# Reading a minibinder interface on a putative helicase

The starting design is a 66-residue minibinder that lays its third and fourth helices against a putative helicase from Methanococcales. The target sequence may cover just one domain of that protein.

Target: MKNDYQRIVYAKYLELKRKLDRKPNRVEMFEYLMKERIYPKIKNTKYNPLRNYLGFLEKYNELSEEEKEVKEIAGDFLNMLERTKMTKSYKIPLLMTFIKGDRIVQCVSEDEIYESFKNFYNNPKYAIDMKRHKTTKDFRNWSKKEYIKLAKENPIKYLLKTEGIYFKMEGSYFCLTERLKPVLDNKIFVEHYNDILEFRCHEYFECRDLL

Starting binder: MSLREKLDGMSRAEQIAFLKEFFKERGDIEYLYILDVIADDINKDGSARSYANLDDLIDFVVLDSQ

Predicted starting complex, target first:
């Protein structure tokens, strides 16, 4: 029996598109592929469309003109968000800090990072990632100081090391670099940014039980 | 002997060397950079956070190898 995951994934995309009567986003595609028991088989393979969703859509002529513009400017950045390594969930609330309503801000303060981490890990579903490690299990008693130390010594430091083309520090502010400035107010970019972070969050917590 | 037991029996320096070879064999460049950061932090001050970051990476490798 041939295992043609390229064709299977595209068929599931079309199936879901028909059910929704519109193009699915990454979260919807993830949940559908999980429901259909396909995602675990493709997660770490070249057939995973959610590691380069704009590229997948481009291949099948599914990109809008607005999405083509976003892909031209920020496609590699969005692809980085889809692929960046997550040993723990810390990058998710860190990167969510940049979302302010219908735009992405250039820089975020320590206060904003603290509030994002505190809010994220107040959710019992996500709190399990803090509870299972002795140095973070006391997180309910943490102040801003402990959260900022974690953020700076883990996800910020790693993103600065591996993704310095997109991230920098300006004093105490954690910032996106100037190359992203043209898309920060772009509604389509903001939509994809949100979609990726929601997808990575669902993926992180749902797939942990498969090991 | 499980991979967890093997790693728990190593010194911190041995754990770092093991993880370096593990990620090199897989071509995991991002994790090699992350490991370099962890090793530098341990060498500079050996804080509880720097050791926790190493333990996080060990946990990841153990889970991935299952």

Binder helix 3 runs from the target's Thr84–Lys85 loop along the helix carrying Lys157, Tyr158 and Lys161. Binder helix 4 meets target Glu153, Asn154, Thr87 and Lys88. All structures and outcomes here are computed predictions, judged at the interface, and none is measured. Each mutant is compared with the parent sequence, meaning the best design up to that point.

## Polar contacts on both helices

The first mutant is Glu30→Asn + Asp56→Tyr. Binder Glu30 hydrogen-bonds to target Thr84 and the Lys85 backbone and forms a salt bridge with Lys91, while binder Asp56 rests against target Lys88. For this pair, predicted binding worsens. No reliable pose emerges, so there are no new contacts to read. A shorter, neutral Asn probably cannot maintain the Glu30 network, but the bulky Tyr could also be responsible.

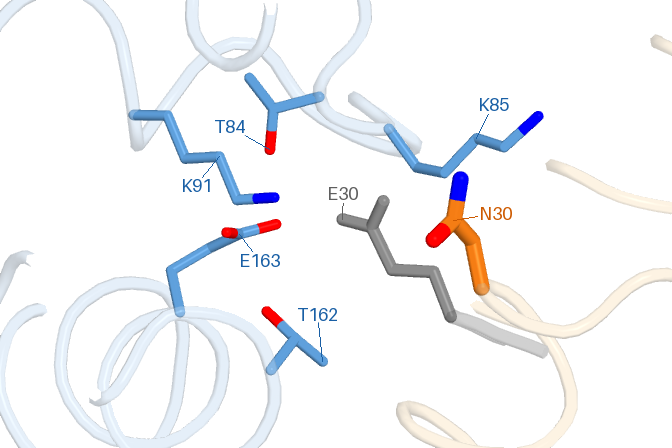
Glu30→Asn overlaid on the parent pose, with the old side chain gray, the new one orange, and target Thr84, Lys85 and Lys91 among the residues in blue. Only one of the repeated predictions is pictured each time, with dashes for its possible hydrogen bonds; the discussion ignores those that don't recur across predictions.

Asn53→Lys replaces a binder residue that hydrogen-bonds to target Asn154 and the Glu153 backbone. Set against the parent sequence, it ranks lower for predicted binding, and its placement is uncertain. Lys might seem a natural partner for Glu153, but its long, flexible chain may be a poor substitute for the amide's directional hydrogen bonds.

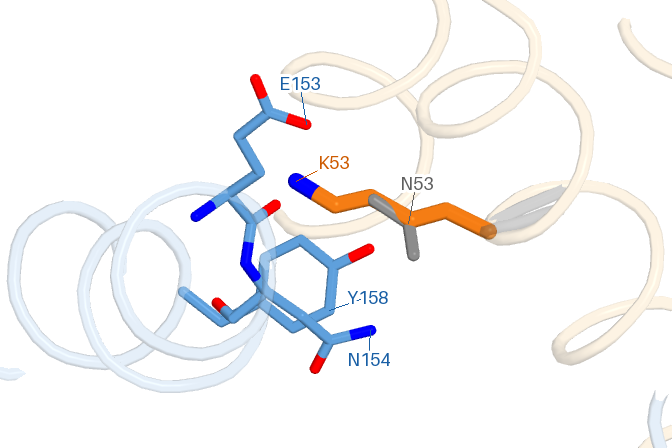
Asn53→Lys overlaid on the parent pose, beside target Glu153, Asn154 and Tyr158.

Arg49→Asp reverses the charge of a binder residue lying against target Glu153. This mutant is predicted to bind worse, with no dependable docking arrangement. Repulsion between the new carboxylate and Glu153 is a plausible cause.

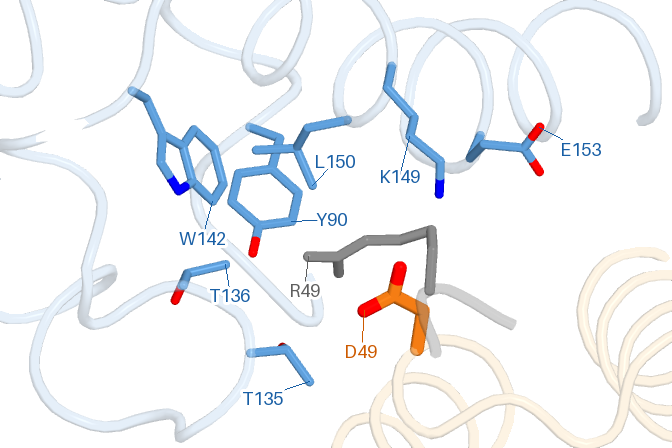
Arg49→Asp, with target residues including Thr135, Leu150 and Glu153.

Glu30→Asp + Arg49→Asp combines that reversal near target Glu153 with a shorter acid facing target Thr84, Lys85 and Lys91. With these swaps, the binder is expected to engage less readily, and its pose is unresolved. Asp30 may lack the necessary reach, but Arg49→Asp is unfavorable alone, so the pair says little about position 30.

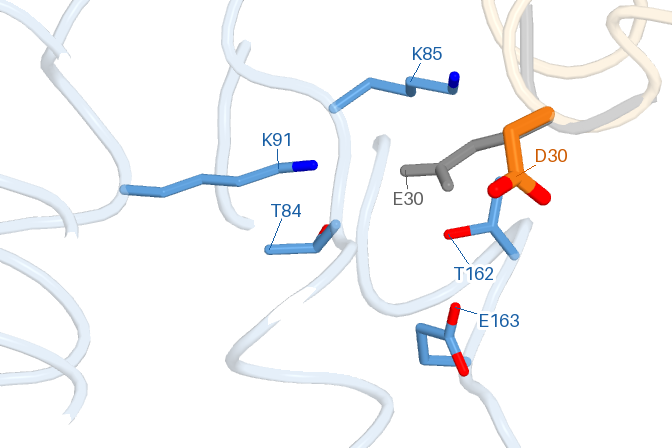
Glu30→Asp overlaid on the parent pose, near target Thr84, Lys85 and Lys91.

## Packing around target Tyr158 and Thr87

In Ile34→Val + Gln66→Ser, binder Ile34 starts out touching target Tyr158, whereas the terminal Gln66 has no lasting target contact. The computed consequence is that binding worsens. Without a trustworthy pose, the simplest inference is that trimming Ile34 loosens the packing against the aromatic ring, though neither swap is tested alone.

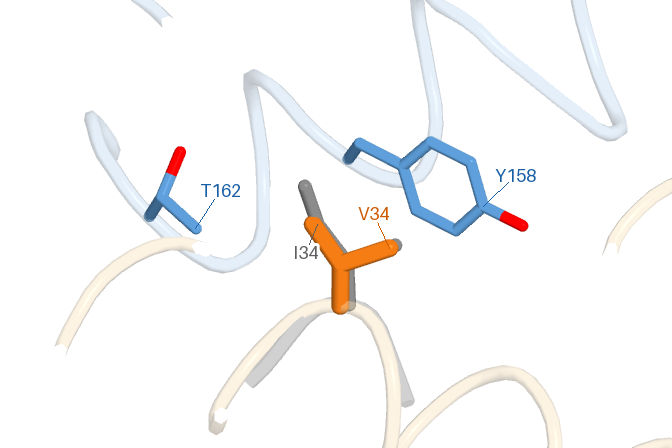
Ile34→Val, with target Tyr158 and Thr162.

Phe60→Ala removes a binder ring that sits against target Thr87. Compared with the parent sequence, this mutant ranks far higher for predicted binding and becomes the new parent. Ala60 still touches Thr87, while binder Glu30 gains packing against target Thr84 and binder Leu63 reaches target Arg208. The ring was probably too large for this spot, and a methyl group lets both helices settle in.

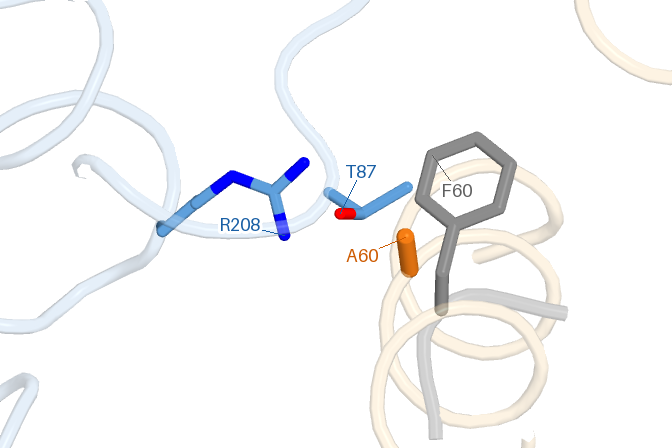
Phe60→Ala, with target Thr87 and Arg208.

Ile38→Met + Asp56→Trp changes binder residues that contact target Tyr158 and Lys88, respectively. The mutant is predicted to bind far worse and cannot be placed with confidence. Trp puts a large neutral ring where an acid faced a lysine, and Met trades branched packing for flexibility. Either could account for the loss.

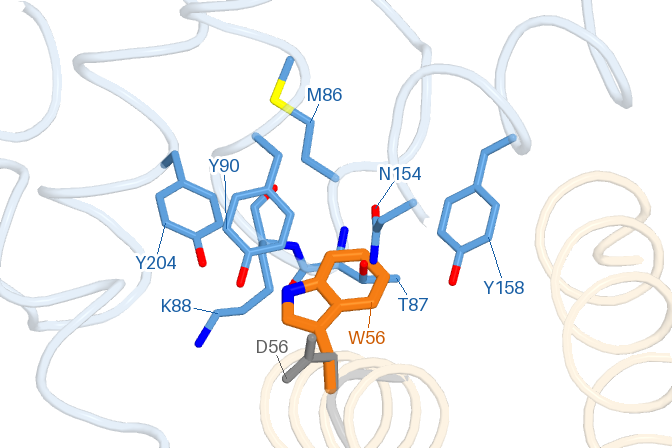
Asp56→Trp overlaid on the parent pose, near target Thr87, Lys88 and Tyr90.

Next comes Tyr31→Lys + Val37→Ala. Binder Tyr31 leans on target Lys85 and Thr87, and binder Val37 nestles among target Lys157, Tyr158 and Lys161. So altered, the binder is expected to bind far less readily, with no settled pose. Lys31 may be repelled by the lysine-rich loop, and Ala37 may leave a gap, but their effects cannot be separated.

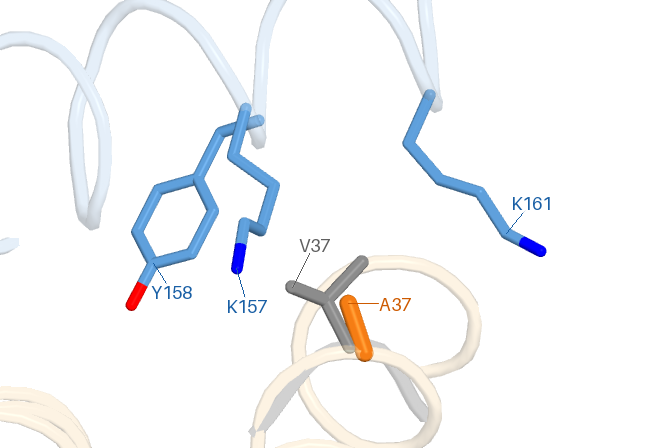
Val37→Ala overlaid on the parent pose, with target Lys157, Tyr158 and Lys161.

## Along binder helix 4

Asn53→Tyr returns to the binder amide that hydrogen-bonds to target Asn154 and the Glu153 backbone. For this swap, modelled binding improves, and Tyr53 joins Ala60 in the parent sequence. The tyrosine lies against target Leu150, Glu153 and Asn154 and hydrogen-bonds to Glu153. Binder Arg49 gives up packing against Leu150 and Glu153 but forms a salt bridge with Glu153, and binder Asp64 gains a backbone hydrogen bond to target Asn44. Tyr likely suits the site because it offers a broad, rigid surface along with a polar tip, a combination Lys lacks.

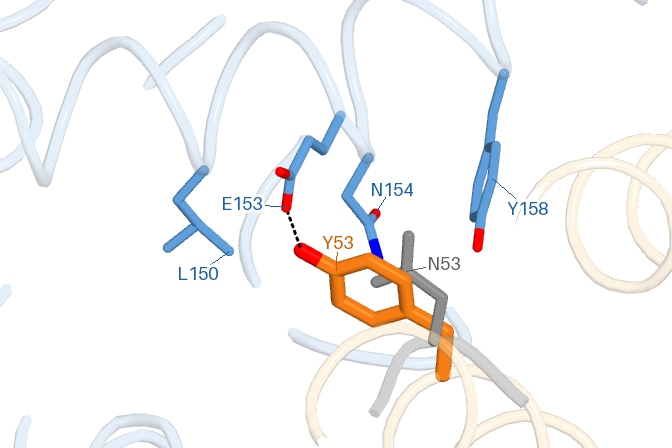
Asn53→Tyr, with target Leu150, Glu153, Asn154 and Tyr158.

Leu63→Tyr enlarges the binder residue touching target Arg208. It ranks about level with the parent sequence for predicted binding and is not carried forward. Tyr63 spreads across target Lys43, Cys207, Arg208 and Leu211. The contacts do not explain why this wider footprint brings no clear gain.

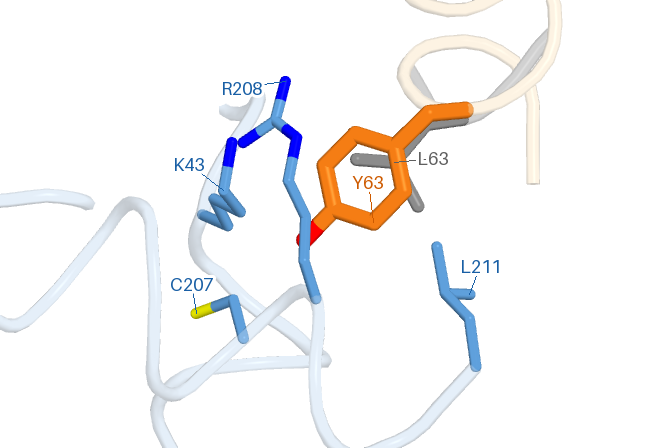
Leu63→Tyr, with target Lys43, Cys207, Arg208 and Leu211.

Ala60→Arg + Leu63→Met alters the binder's contacts with target Thr87 and Arg208, respectively. This mutant is predicted to bind far worse and yields no credible pose. Arg60 restores bulk where removing it helped and adds positive charge near a basic surface. That makes it the likelier cause, although Met63 may contribute.

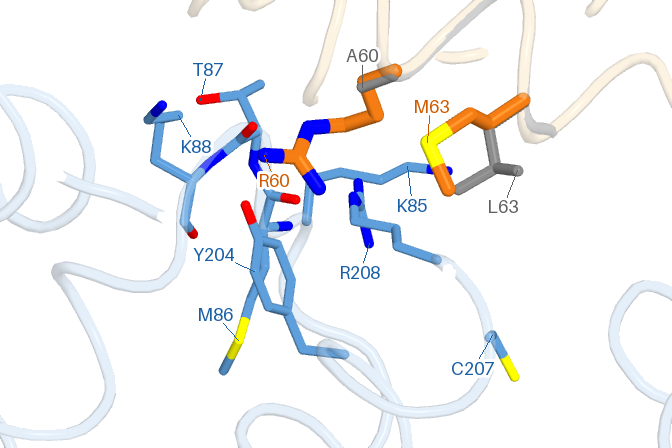
Ala60→Arg + Leu63→Met overlaid on the parent pose, near target Thr87, Lys88 and Arg208.

## The target's Thr84–Lys88 loop and its surroundings

Glu30→Gln + Asp64→Asn turns two binder acids into amides. Glu30 holds target Thr84, Lys85 and Lys91, and Asp64 has its backbone hydrogen bond to target Asn44. Carrying both swaps, the binder is expected to bind far less readily, and its position is unclear. Gln keeps the length of Glu but cannot form a salt bridge, which suggests that the charge facing Lys91 matters. Losing the charge at position 64 could matter too.

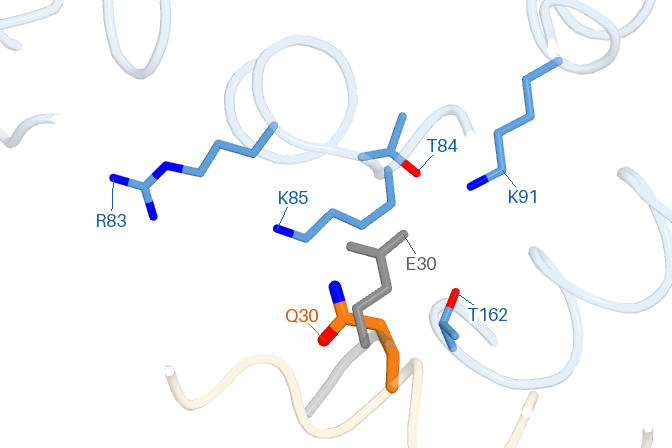
Glu30→Gln overlaid on the parent pose, near target Arg83, Thr84, Lys85 and Lys91.

In Tyr33→Met + Leu63→Tyr, binder Tyr33 begins against target Lys161 and Thr162, and binder Leu63 against target Arg208. The predicted result is that binding improves, so both swaps enter the parent sequence. Met33 keeps the same neighbors, while Tyr63 contacts target Cys207 and Arg208 and hydrogen-bonds to the Cys207 backbone. Since Tyr63 alone makes little difference, the gain probably comes from Met33 or from the combination. A flexible Met may fit along Lys161 more easily than a ring does.

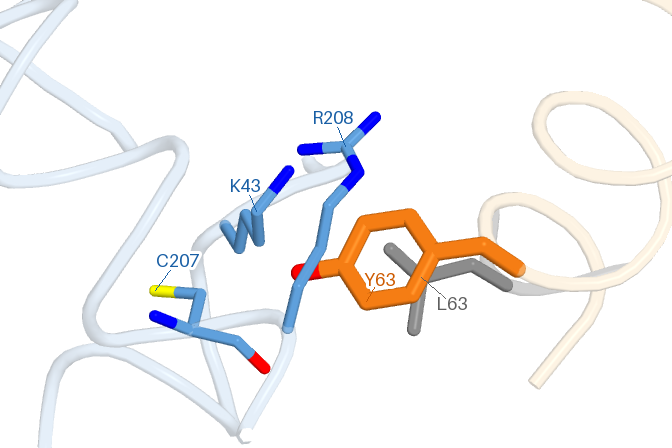
Leu63→Tyr in the double mutant, with target Lys43, Cys207 and Arg208.

Glu30→Met + Leu57→Lys replaces the binder acid bonded to target Thr84, Lys85 and Lys91, together with a binder leucine resting on target Thr87. Beside the parent sequence, it ranks far lower for computed binding, with no well-defined complex. Met cannot reproduce the carboxylate's polar bonds, and Lys57 brings positive charge toward an already basic loop. Both are plausible liabilities.

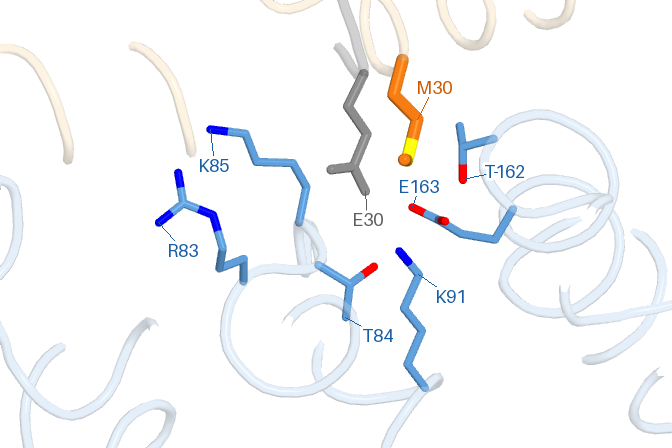
Glu30→Met overlaid on the parent pose, near target Thr84, Lys85, Lys91 and Thr162.

Asp56→Thr changes a binder residue that now both touches target Lys88 and forms a salt bridge with it. This mutant is predicted to bind far worse. The binder adopts a different pose, in which Thr56 meets target Ile128 and hydrogen-bonds to the Phe205 backbone. Because this is a single swap, it suggests that the pairing with Lys88 helps hold the binder in its original position.

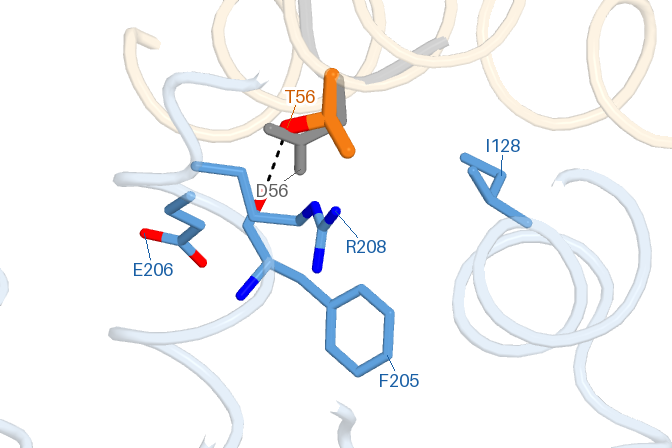
Asp56→Thr with the parent binder overlaid on the new pose, near target Ile128, Phe205, Glu206 and Arg208.

## What this target wants from a binder

The best design in the series carries Tyr33→Met + Asn53→Tyr + Phe60→Ala + Leu63→Tyr. It ranks far above the start for predicted binding, and its interface is modelled with confidence.

Final binder: MSLREKLDGMSRAEQIAFLKEFFKERGDIEYLMILDVIADDINKDGSARSYAYLDDLIDAVVYDSQ

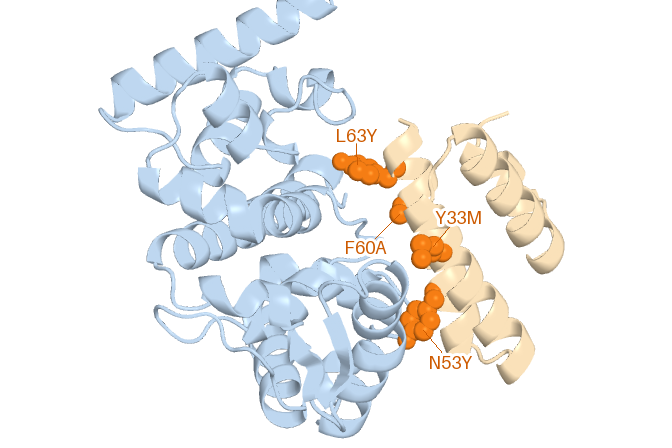
The whole final complex, with the target pale blue, the binder pale orange and the side chains that differ from the start as orange spheres.

The predictions favor acids opposite the target's lysines. Binder Asp28, Glu30, Asp41 and Asp56 pair with target Lys85, Lys91, Lys157 and Lys88, respectively, while binder Arg49 complements target Glu153. Single swaps support keeping Asp56 and Arg49. Every mutant lacking Glu30 fares worse, although each also carries another swap.

For packing, they favor keeping the branched binder residues Ile34, Val37 and Ile38 around target Tyr158, again on evidence from paired swaps. Binder position 60 does best with a small side chain against target Thr87, and position 53 with a tyrosine that both packs and hydrogen-bonds at target Glu153. Binder Met33 and Tyr63 are favored as a pair.

The predictions argue against bulk at binder position 60, an acid at 49, Lys at 53 and loss of the acid at 56. More tentatively, they also disfavor shrinking the hydrophobic face of helix 3 or adding positive charge beside the target's Lys85–Lys88 stretch.